The binder covers a mixed surface of a DUF4440 domain-containing protein from Microbulbifer: a helix, the strands beside it and the surrounding loops, where aromatic and aliphatic side chains lie among charged ones. All structures and binding effects described here are computed, and none is measured.

Target sequence: MRAITLSLLLVLAAAQSRADDREELQKLLHHFIDNAASNAEAHQRFWAEDLIYTSSAGKRFGKEQIMQGMEKGADEPMTVSYAAEDVDIRLLGDTAVVAFKLVANDSDKGEKNYYFNTGTFVKRQGDWYVLAWQATQIPEEGSKPKN

Starting 64-residue minibinder: MTLEEMVKKLSPEDREALNAYLSIQYPGFEAYTPEDLEDDEIIEERIEKYLPAHRRFLRRVFRR

In silico complex, binder last:
């Protein structure tokens, strides 16, 4: 009787812990996407120190290069805004694979661009960080002609 | 100094920082190679296409 009750409590606690992680990953992702264009501190929080960043154009960066870029560049509002859509989070203990559609809206040019992004998140010392990040541009389907 | 001249005068370290910054701002940005910096039309085209972020980054680097 007590052993069965204790086992049920452990199962319920594990389920709550996974639900908490999923909610935290959702909030972390959306907060980052909302602030990434102009906020170097958002990048400092988001990326793991051992990050592998792969751009849609095939360029590879680490966190050091991103932080140098953001610290030297970030200080003014942007005309490009981002949204994450169709967020799919797959938890594997202290690792999560997060896939989403990135919508980049350039209000100055009246352009939208779309990417499929995949990130591998790791939980370290109680906090989630991105270990790997990749974007691949979705061809043609949301792009406007220039001019 | 023009934005084109600023891009050409970046140290290799600052060029890679610019490349990272532009790639974050515009996920489809094609990073500058050393060969690209020998072609003024490539530099001008990319500046025109991604002007606000170029201006923001270069203004800070060359005003520090």
């Amino acid at each position: 009787m007590r052993a069965i009750t204790l086992s049920l409590l452990l199962v319920l606690a594990a389920a709550q812990s996974r639900a908490d992680d999923r909610e935290e990953l959702q909030k972390l992702l959306h907060h980052f996407i909302d602030n990434a264009a102009s906020n170097a501190e958002a990048h400092q929080r988001f990326w793991a120190e051992d990050l592998i960043y792969t751009s849609s154009a095939g360029k590879r960066f680490g966190k050091e290069q991103i932080m140098q870029g953001m610290e030297k560049g970030a200080d003014e509002p942007m005309t490009v805004s981002y949204a994450a859509e169709d967020v799919d989070i797959r938890l594997l203990g202290d690792t999560a694979v997060v896939a989403f559609k990135l919508v980049a809206n350039d209000s100055d040019k009246g352009e939208k661009n779309y990417y499929f992004n995949t990130g591998t998140f790791v939980k370290r010392q109680g906090d989630w960080y991105v270990l790997a990040w990749q974007a691949t541009q979705i061809p043609e389907e949301g792009s406007k002609p220039k001019n | 100094m023009t934005l084109e001249e600023m891009v050409k005068k970046l140290s290799p370290e600052d060029r890679e920082a610019l490349n990272a910054y532009l790639s974050i701002q515009y996920p489809g940005f094609e990073a500058y190679t050393p060969e690209d910096l020998e072609d003024d039309e490539i530099i001008e085209e990319r500046i025109e296409k991604y002007l606000p972020a170029h201006r923001r980054f270069l203004r800070r680097v060359f005003r520090r």

Each step makes substitutions in the binder and is compared with the baseline, the best design up to that point.

Problem 1. What does p.Gln25Met, in helix 2, do to the starting design?

Solution. The modelled interface improves, and this becomes the baseline. Methionine gives up glutamine's hydrogen bond to the backbone of target Ala37. It still lies against target Ala37 and Met78, and its own backbone still bonds to target Tyr82. A flexible nonpolar chain seems to suit these neighbours better than an amide, even at the price of that bond.

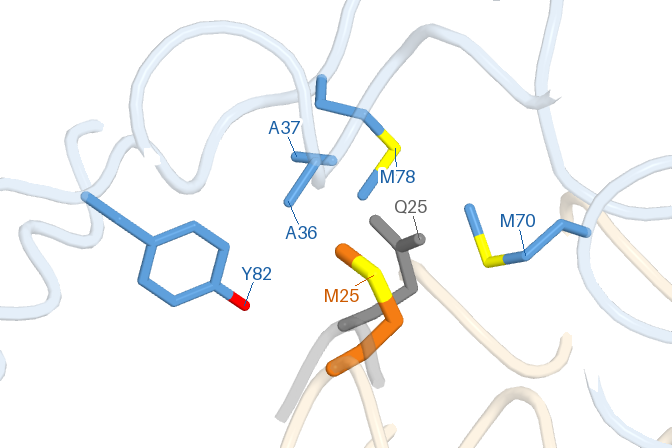
p.Gln25Met near target Ala37, Met78 and Tyr82, with the old side chain gray, the new one orange and target residues blue. Throughout, dashed lines are the polar contacts of just the one model drawn; the text follows the consensus of the predictions, so the two can differ.

Problem 2. How does p.Asn19Glu/p.Ile24Val/p.Tyr26Phe, in helix 2 and the following loop, fare?

Solution. Together they improve the modelled interface and are carried forward. Binder position 19 trades contact with target Phe61 for a salt bridge to target Lys59, which binder Glu16 relinquishes. The shorter Val24 keeps target Tyr53 and Ile66 but loses His43 and Met70. Position 26, without its hydroxyl, shifts from target Val80 to Met78. No single substitution can be credited.

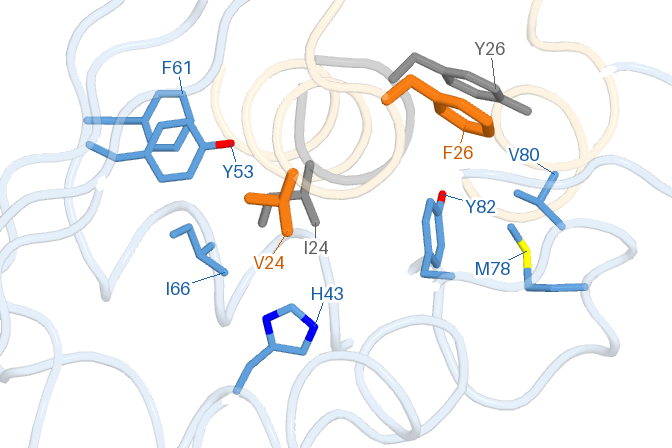
p.Ile24Val/p.Tyr26Phe near target Tyr53, Ile66, Met78 and Val80.

Problem 3. What follows from p.Ala31Pro, in the loop after helix 2?

Solution. The modelled interface is essentially unchanged, so the baseline stays. Proline keeps alanine's contact with target Lys59 and adds target Ala57. The loop evidently accommodates the ring, but an added contact need not bring a gain.

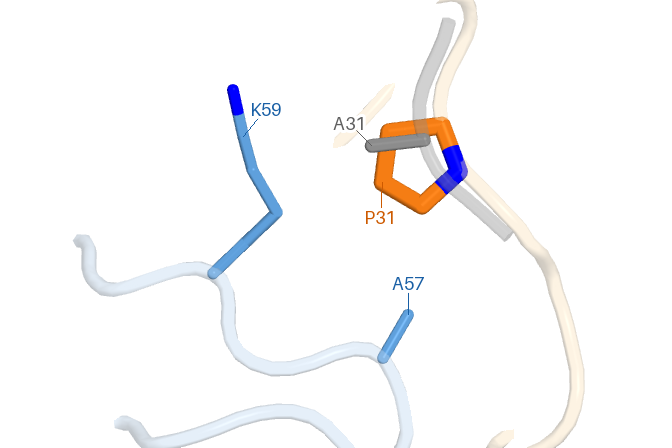
p.Ala31Pro beside target Ala57 and Lys59.

Problem 4. What is the effect of p.Val24Ala/p.Phe29Leu, in helix 2 and its loop?

Solution. The modelled interface deteriorates sharply, with no reliable placement of the binder. In the baseline, Val24 rests against target Tyr53 and Ile66, while Phe29 only grazes target Ser56 and Ala57. Alanine may leave a hydrophobic patch underfilled, though losing the ring at 29 could also disturb the binder's loop.

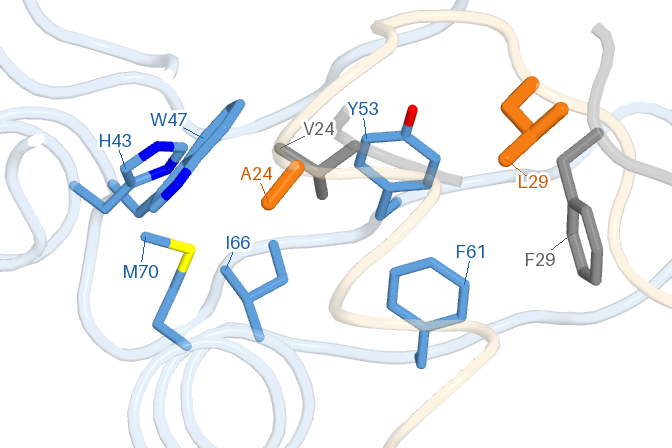
p.Val24Ala/p.Phe29Leu with target Tyr53, Phe61 and Ile66.

Problem 5. How does the design respond to p.Arg56Asn, in helix 5?

Solution. A large deterioration of the modelled interface follows, and the binder's position becomes uncertain. Arg56 lies along target Glu76 and hydrogen-bonds to its backbone. Asparagine probably lacks the reach, and it also removes a positive charge beside an acidic target loop.

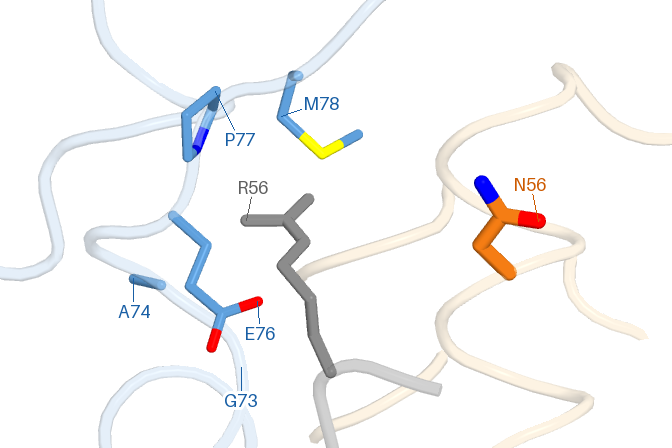
p.Arg56Asn, overlaid on the earlier design's pose, near target Glu76, Pro77 and Met78.

Problem 6. What comes of p.Glu19Met/p.Gly28Leu, in helix 2 and its loop?

Solution. The modelled interface deteriorates greatly, leaving no dependable complex. Methionine cannot reproduce Glu19's salt bridge with target Lys59. Gly28 only skims target Ser56, Tyr115 and Gln137, but leucine might crowd them or restrict the loop's backbone. Either change could be responsible.

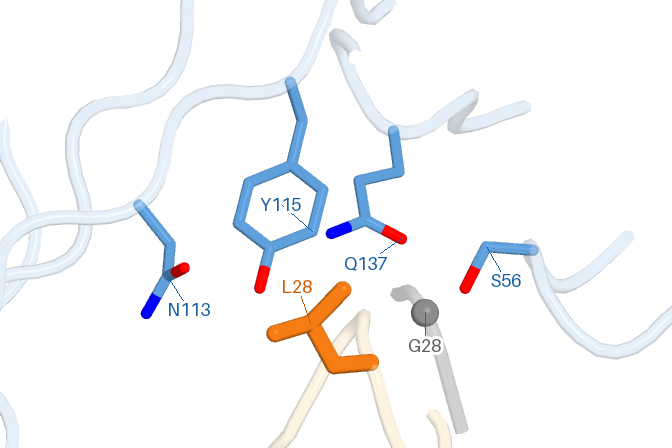
p.Gly28Leu near target Ser56, Tyr115 and Gln137.

Problem 7. Where does p.Glu19Tyr/p.Ala20Leu, at adjacent helix 2 positions, leave the design?

Solution. Here the modelled interface deteriorates severely, and the binder cannot be placed with confidence. The charge facing target Lys59 is again removed. Ala20, meanwhile, nestles among target Phe61, Gln65 and Ile66, where leucine's bulk could force the helix away. The two effects are not separated.

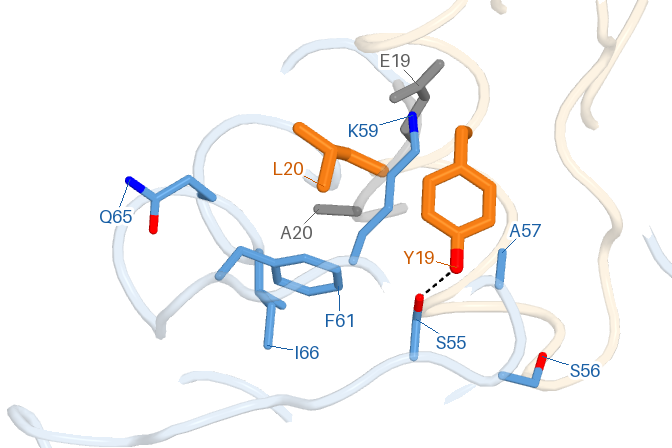
p.Glu19Tyr/p.Ala20Leu near target Lys59, Phe61, Gln65 and Ile66.

Problem 8. What happens with p.Val24His alone, in helix 2?

Solution. The modelled interface deteriorates markedly, and no trustworthy arrangement emerges. This time position 24 is isolated as the cause. A flat, polar imidazole is presumably a poor replacement for a branched hydrocarbon against target Tyr53 and Ile66.

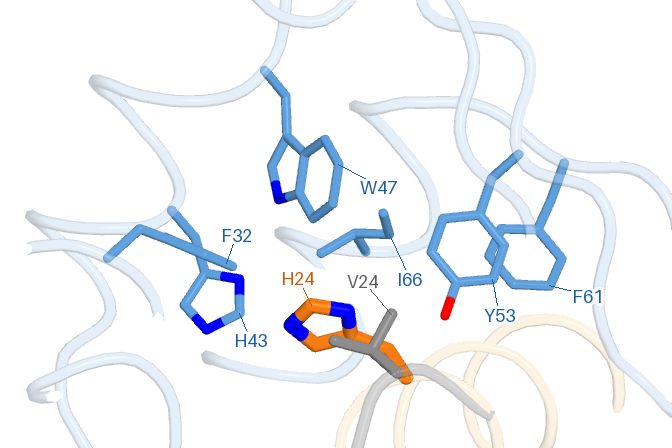
p.Val24His among target His43, Trp47, Tyr53 and Ile66.

Problem 9. And with p.Val24Thr at the same position?

Solution. The result is a steep deterioration of the modelled interface, again without a settled placement. Threonine has nearly valine's shape, with a hydroxyl replacing a methyl. Shape therefore seems insufficient: against target Tyr53 and Ile66, the hydroxyl would probably shed water without finding a good partner.

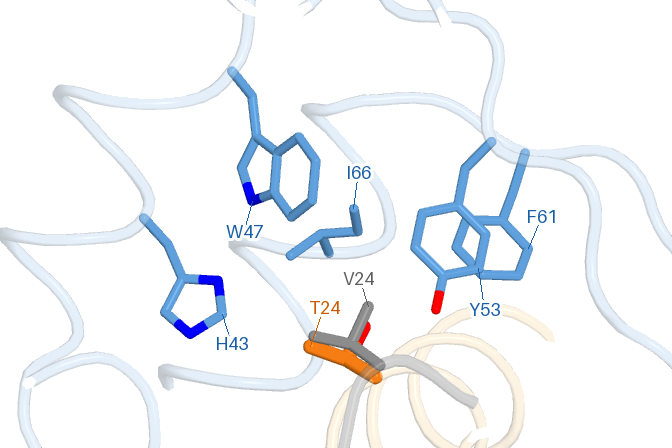
p.Val24Thr near target Tyr53, Phe61 and Ile66.

Problem 10. What does p.Glu48Pro, in helix 4, bring?

Solution. The modelled interface deteriorates substantially. Both residues merely brush target Lys109, and binder Arg56 even gains a hydrogen bond to the backbone of target Ala37, so the contacts do not explain the loss. Proline lacks the amide hydrogen used in helical bonding and may strain the binder itself.

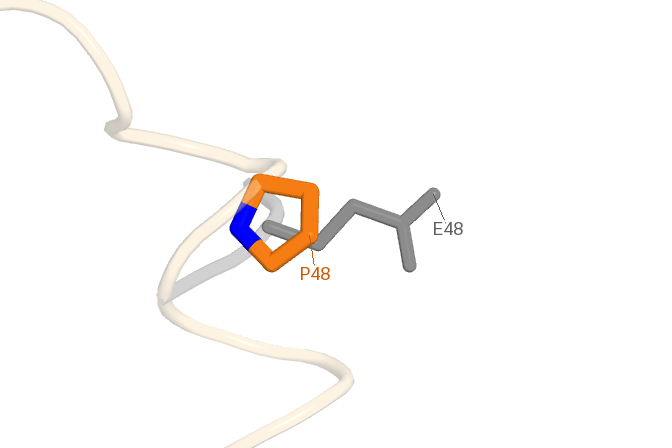
p.Glu48Pro, with no target residue close enough to be drawn.

Problem 11. How does p.Glu16Ser/p.Arg63Lys, in helices 2 and 5, compare?

Solution. The modelled interface holds about level, and the baseline is retained. Glu16, whose salt bridge went in step 2, makes only glancing contact with target Gln65, as does serine. Neither residue at 63 engages the target consistently. Both positions appear peripheral.

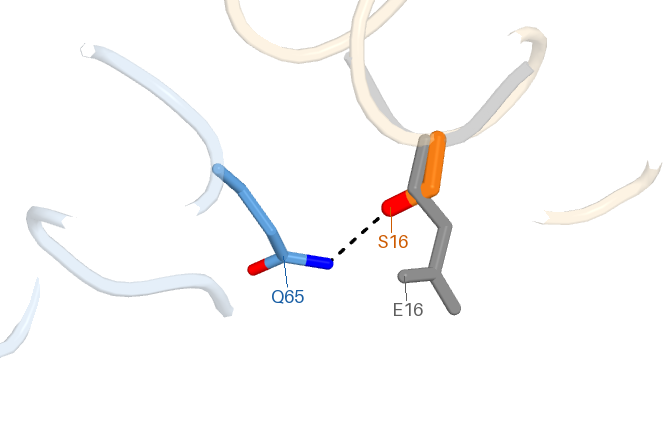
p.Glu16Ser beside target Gln65.

Problem 12. What results from p.Val24Asn/p.Pro27Arg, in helix 2 and its loop?

Solution. With this pair the modelled interface deteriorates heavily, and the docking is unresolved. Asparagine brings polarity to target Tyr53 and Ile66, which may be enough, judging by threonine. Arginine also replaces a compact proline that fits against target Tyr115 and Ala135 and bonds through its backbone to target Ser56.

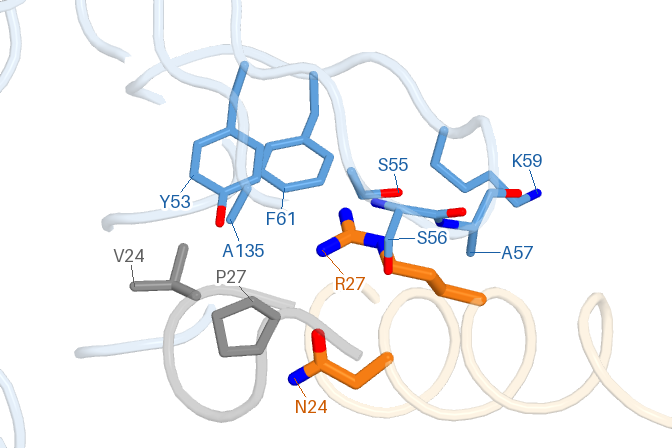
p.Val24Asn/p.Pro27Arg, overlaid on the earlier design's pose, near target Tyr53, Ser56, Phe61 and Ala135.

Problem 13. What is the outcome of p.Asp14Glu/p.Ala20Glu/p.Phe29Met, in helix 2 and its loop?

Solution. The modelled interface deteriorates by a wide margin, with no credible binding arrangement. Position 14 keeps its charge, although extra length could upset its salt bridge to target Lys72. Position 29 loses a ring that hardly meets the target. A larger, charged residue at 20, against target Phe61 and Ile66, is a plausible but unproven cause.

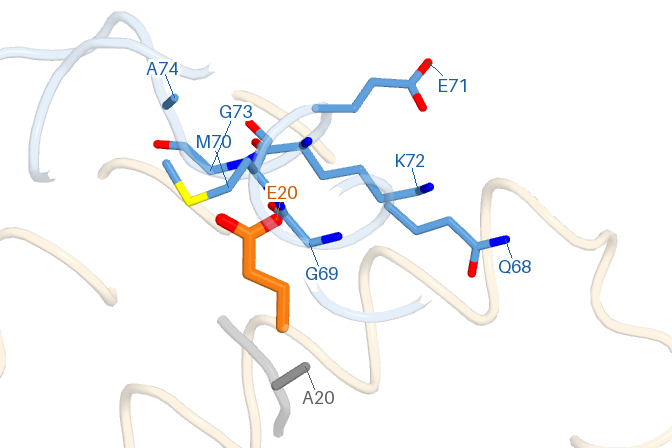
p.Ala20Glu, overlaid on the earlier design's pose, with target residues Gln68 through Ala74.

Problem 14. How does p.Val24Lys/p.Arg60Ile, in helices 2 and 5, perform?

Solution. There is a major deterioration in the modelled interface, and the binder finds no definite seat. Lysine introduces charge beside target Tyr53 and Ile66. Isoleucine removes an arginine that runs along target Lys72 and hydrogen-bonds to the backbone of target Glu71. Given the other results at 24, this says little about position 60 alone.

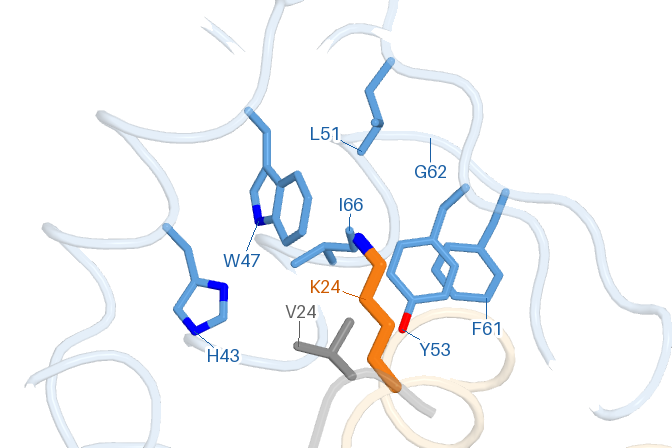
p.Val24Lys, overlaid on the earlier design's pose, near target Trp47, Tyr53 and Ile66.

Problem 15. What does p.Ala31Pro/p.Leu51Glu, in two separate loops, do?

Solution. The modelled interface improves, and both substitutions join the baseline. Pro31 meets target Ala57 and Lys59, as in step 3, where it made no appreciable difference. That points to Glu51, alone or with the proline, yet neither leucine nor glutamate there has a steady target partner. The effect may be indirect: binder Ala53 now reaches target Met78, while binder Arg60 loses its backbone partner, target Glu71.

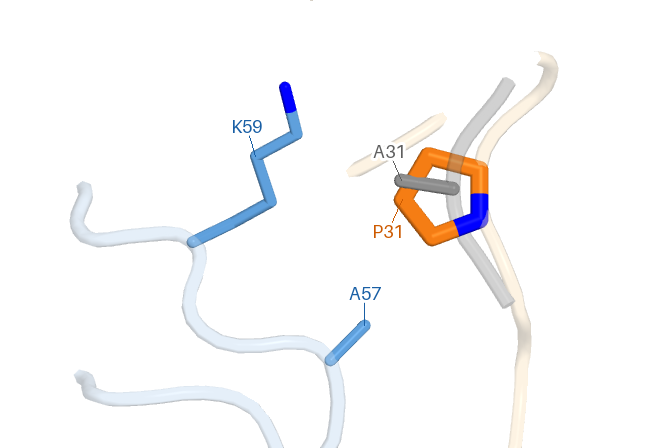
p.Ala31Pro next to target Ala57 and Lys59.

Problem 16. What is the consequence of p.Ala20Met/p.Phe57Leu, in helices 2 and 5?

Solution. The modelled interface deteriorates drastically, and the binder's location is left in doubt. Methionine adds bulk where alanine fits target Phe61, Gln65 and Ile66. Leucine removes the broad ring lying over target Gly69 and Lys72. Every enlargement at 20 has fared badly, suggesting limited room, but each came with other changes.

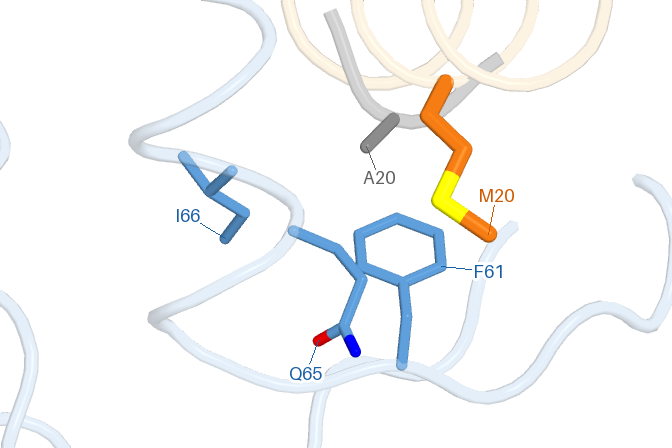
p.Ala20Met among target Phe61, Gln65 and Ile66.

Problem 17. How does p.Ala53Lys/p.Val61Ser, both in helix 5, turn out?

Solution. This pair improves the modelled interface and becomes the baseline. Binder Lys53 keeps alanine's contact with target Met78, lies along target Glu76 and hydrogen-bonds to the backbones of target Ala37, Gly73, Ala74 and Glu76. Its ammonium group plausibly suits the carbonyls gathered where the target helix ends. Ser61 replaces valine's nonpolar contact with target Lys72 by a hydrogen bond.

Elsewhere, binder Met25 gains target His43, Pro52 gains target Glu76, and Pro27 exchanges target Ala135 for Tyr82. Binder Arg56 loses its bond to the backbone of target Glu76 but forms a salt bridge with that residue. The credit cannot be divided between the substitutions.

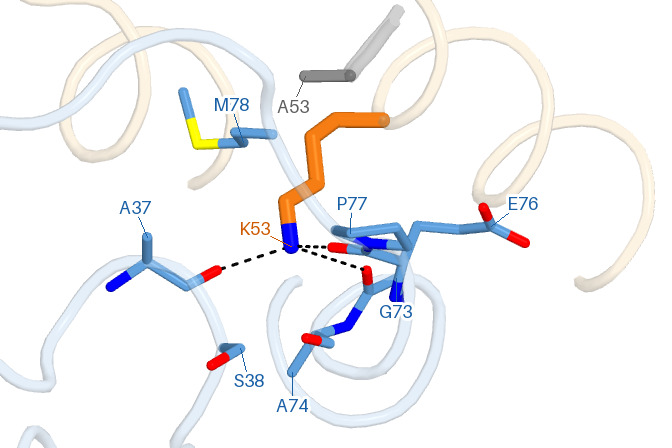
p.Ala53Lys near target Ala37, Gly73, Ala74, Glu76 and Met78.

The best design carries p.Asn19Glu/p.Ile24Val/p.Gln25Met/p.Tyr26Phe/p.Ala31Pro/p.Leu51Glu/p.Ala53Lys/p.Val61Ser. Its modelled interface is greatly improved over the start and is predicted with confidence.

Final sequence: MTLEEMVKKLSPEDREALEAYLSVMFPGFEPYTPEDLEDDEIIEERIEKYEPKHRRFLRRSFRR

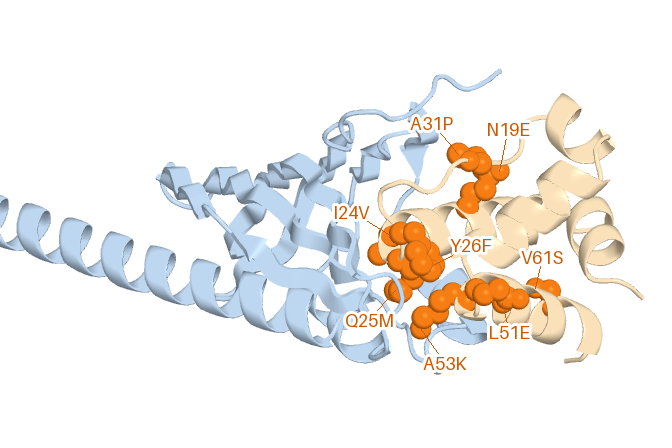
The final complex, with the target pale blue, the binder pale orange and side chains that differ from the start as orange spheres.

For this target, the predictions favor a closely fitted nonpolar face on binder helix 2. Position 24 needs a branched hydrocarbon, such as valine, against target Tyr53 and Ile66. Methionine suits 25, near target Ala37 and Met78, and a small alanine appears safest at 20. Binder Tyr21, Phe26, Pro27 and Phe57 extend the packing, though none is tested alone.

Around that face, the predictions favor long basic side chains at binder 53 and 56, reaching the target's backbone carbonyls and Glu76. Binder Asp14 and Ser61 engage target Lys72, Arg60 pairs with target Asp75, and Glu13 bonds to target Gln68. Glu19 is retained, but its salt bridge is absent from the final interface, so its importance is uncertain.

The clearest things to avoid are polar residues at binder 24, a short neutral replacement for Arg56 and proline at 48. Added bulk at 20 or 28 is also suspect, while 16 and 63 appear to leave room for variation.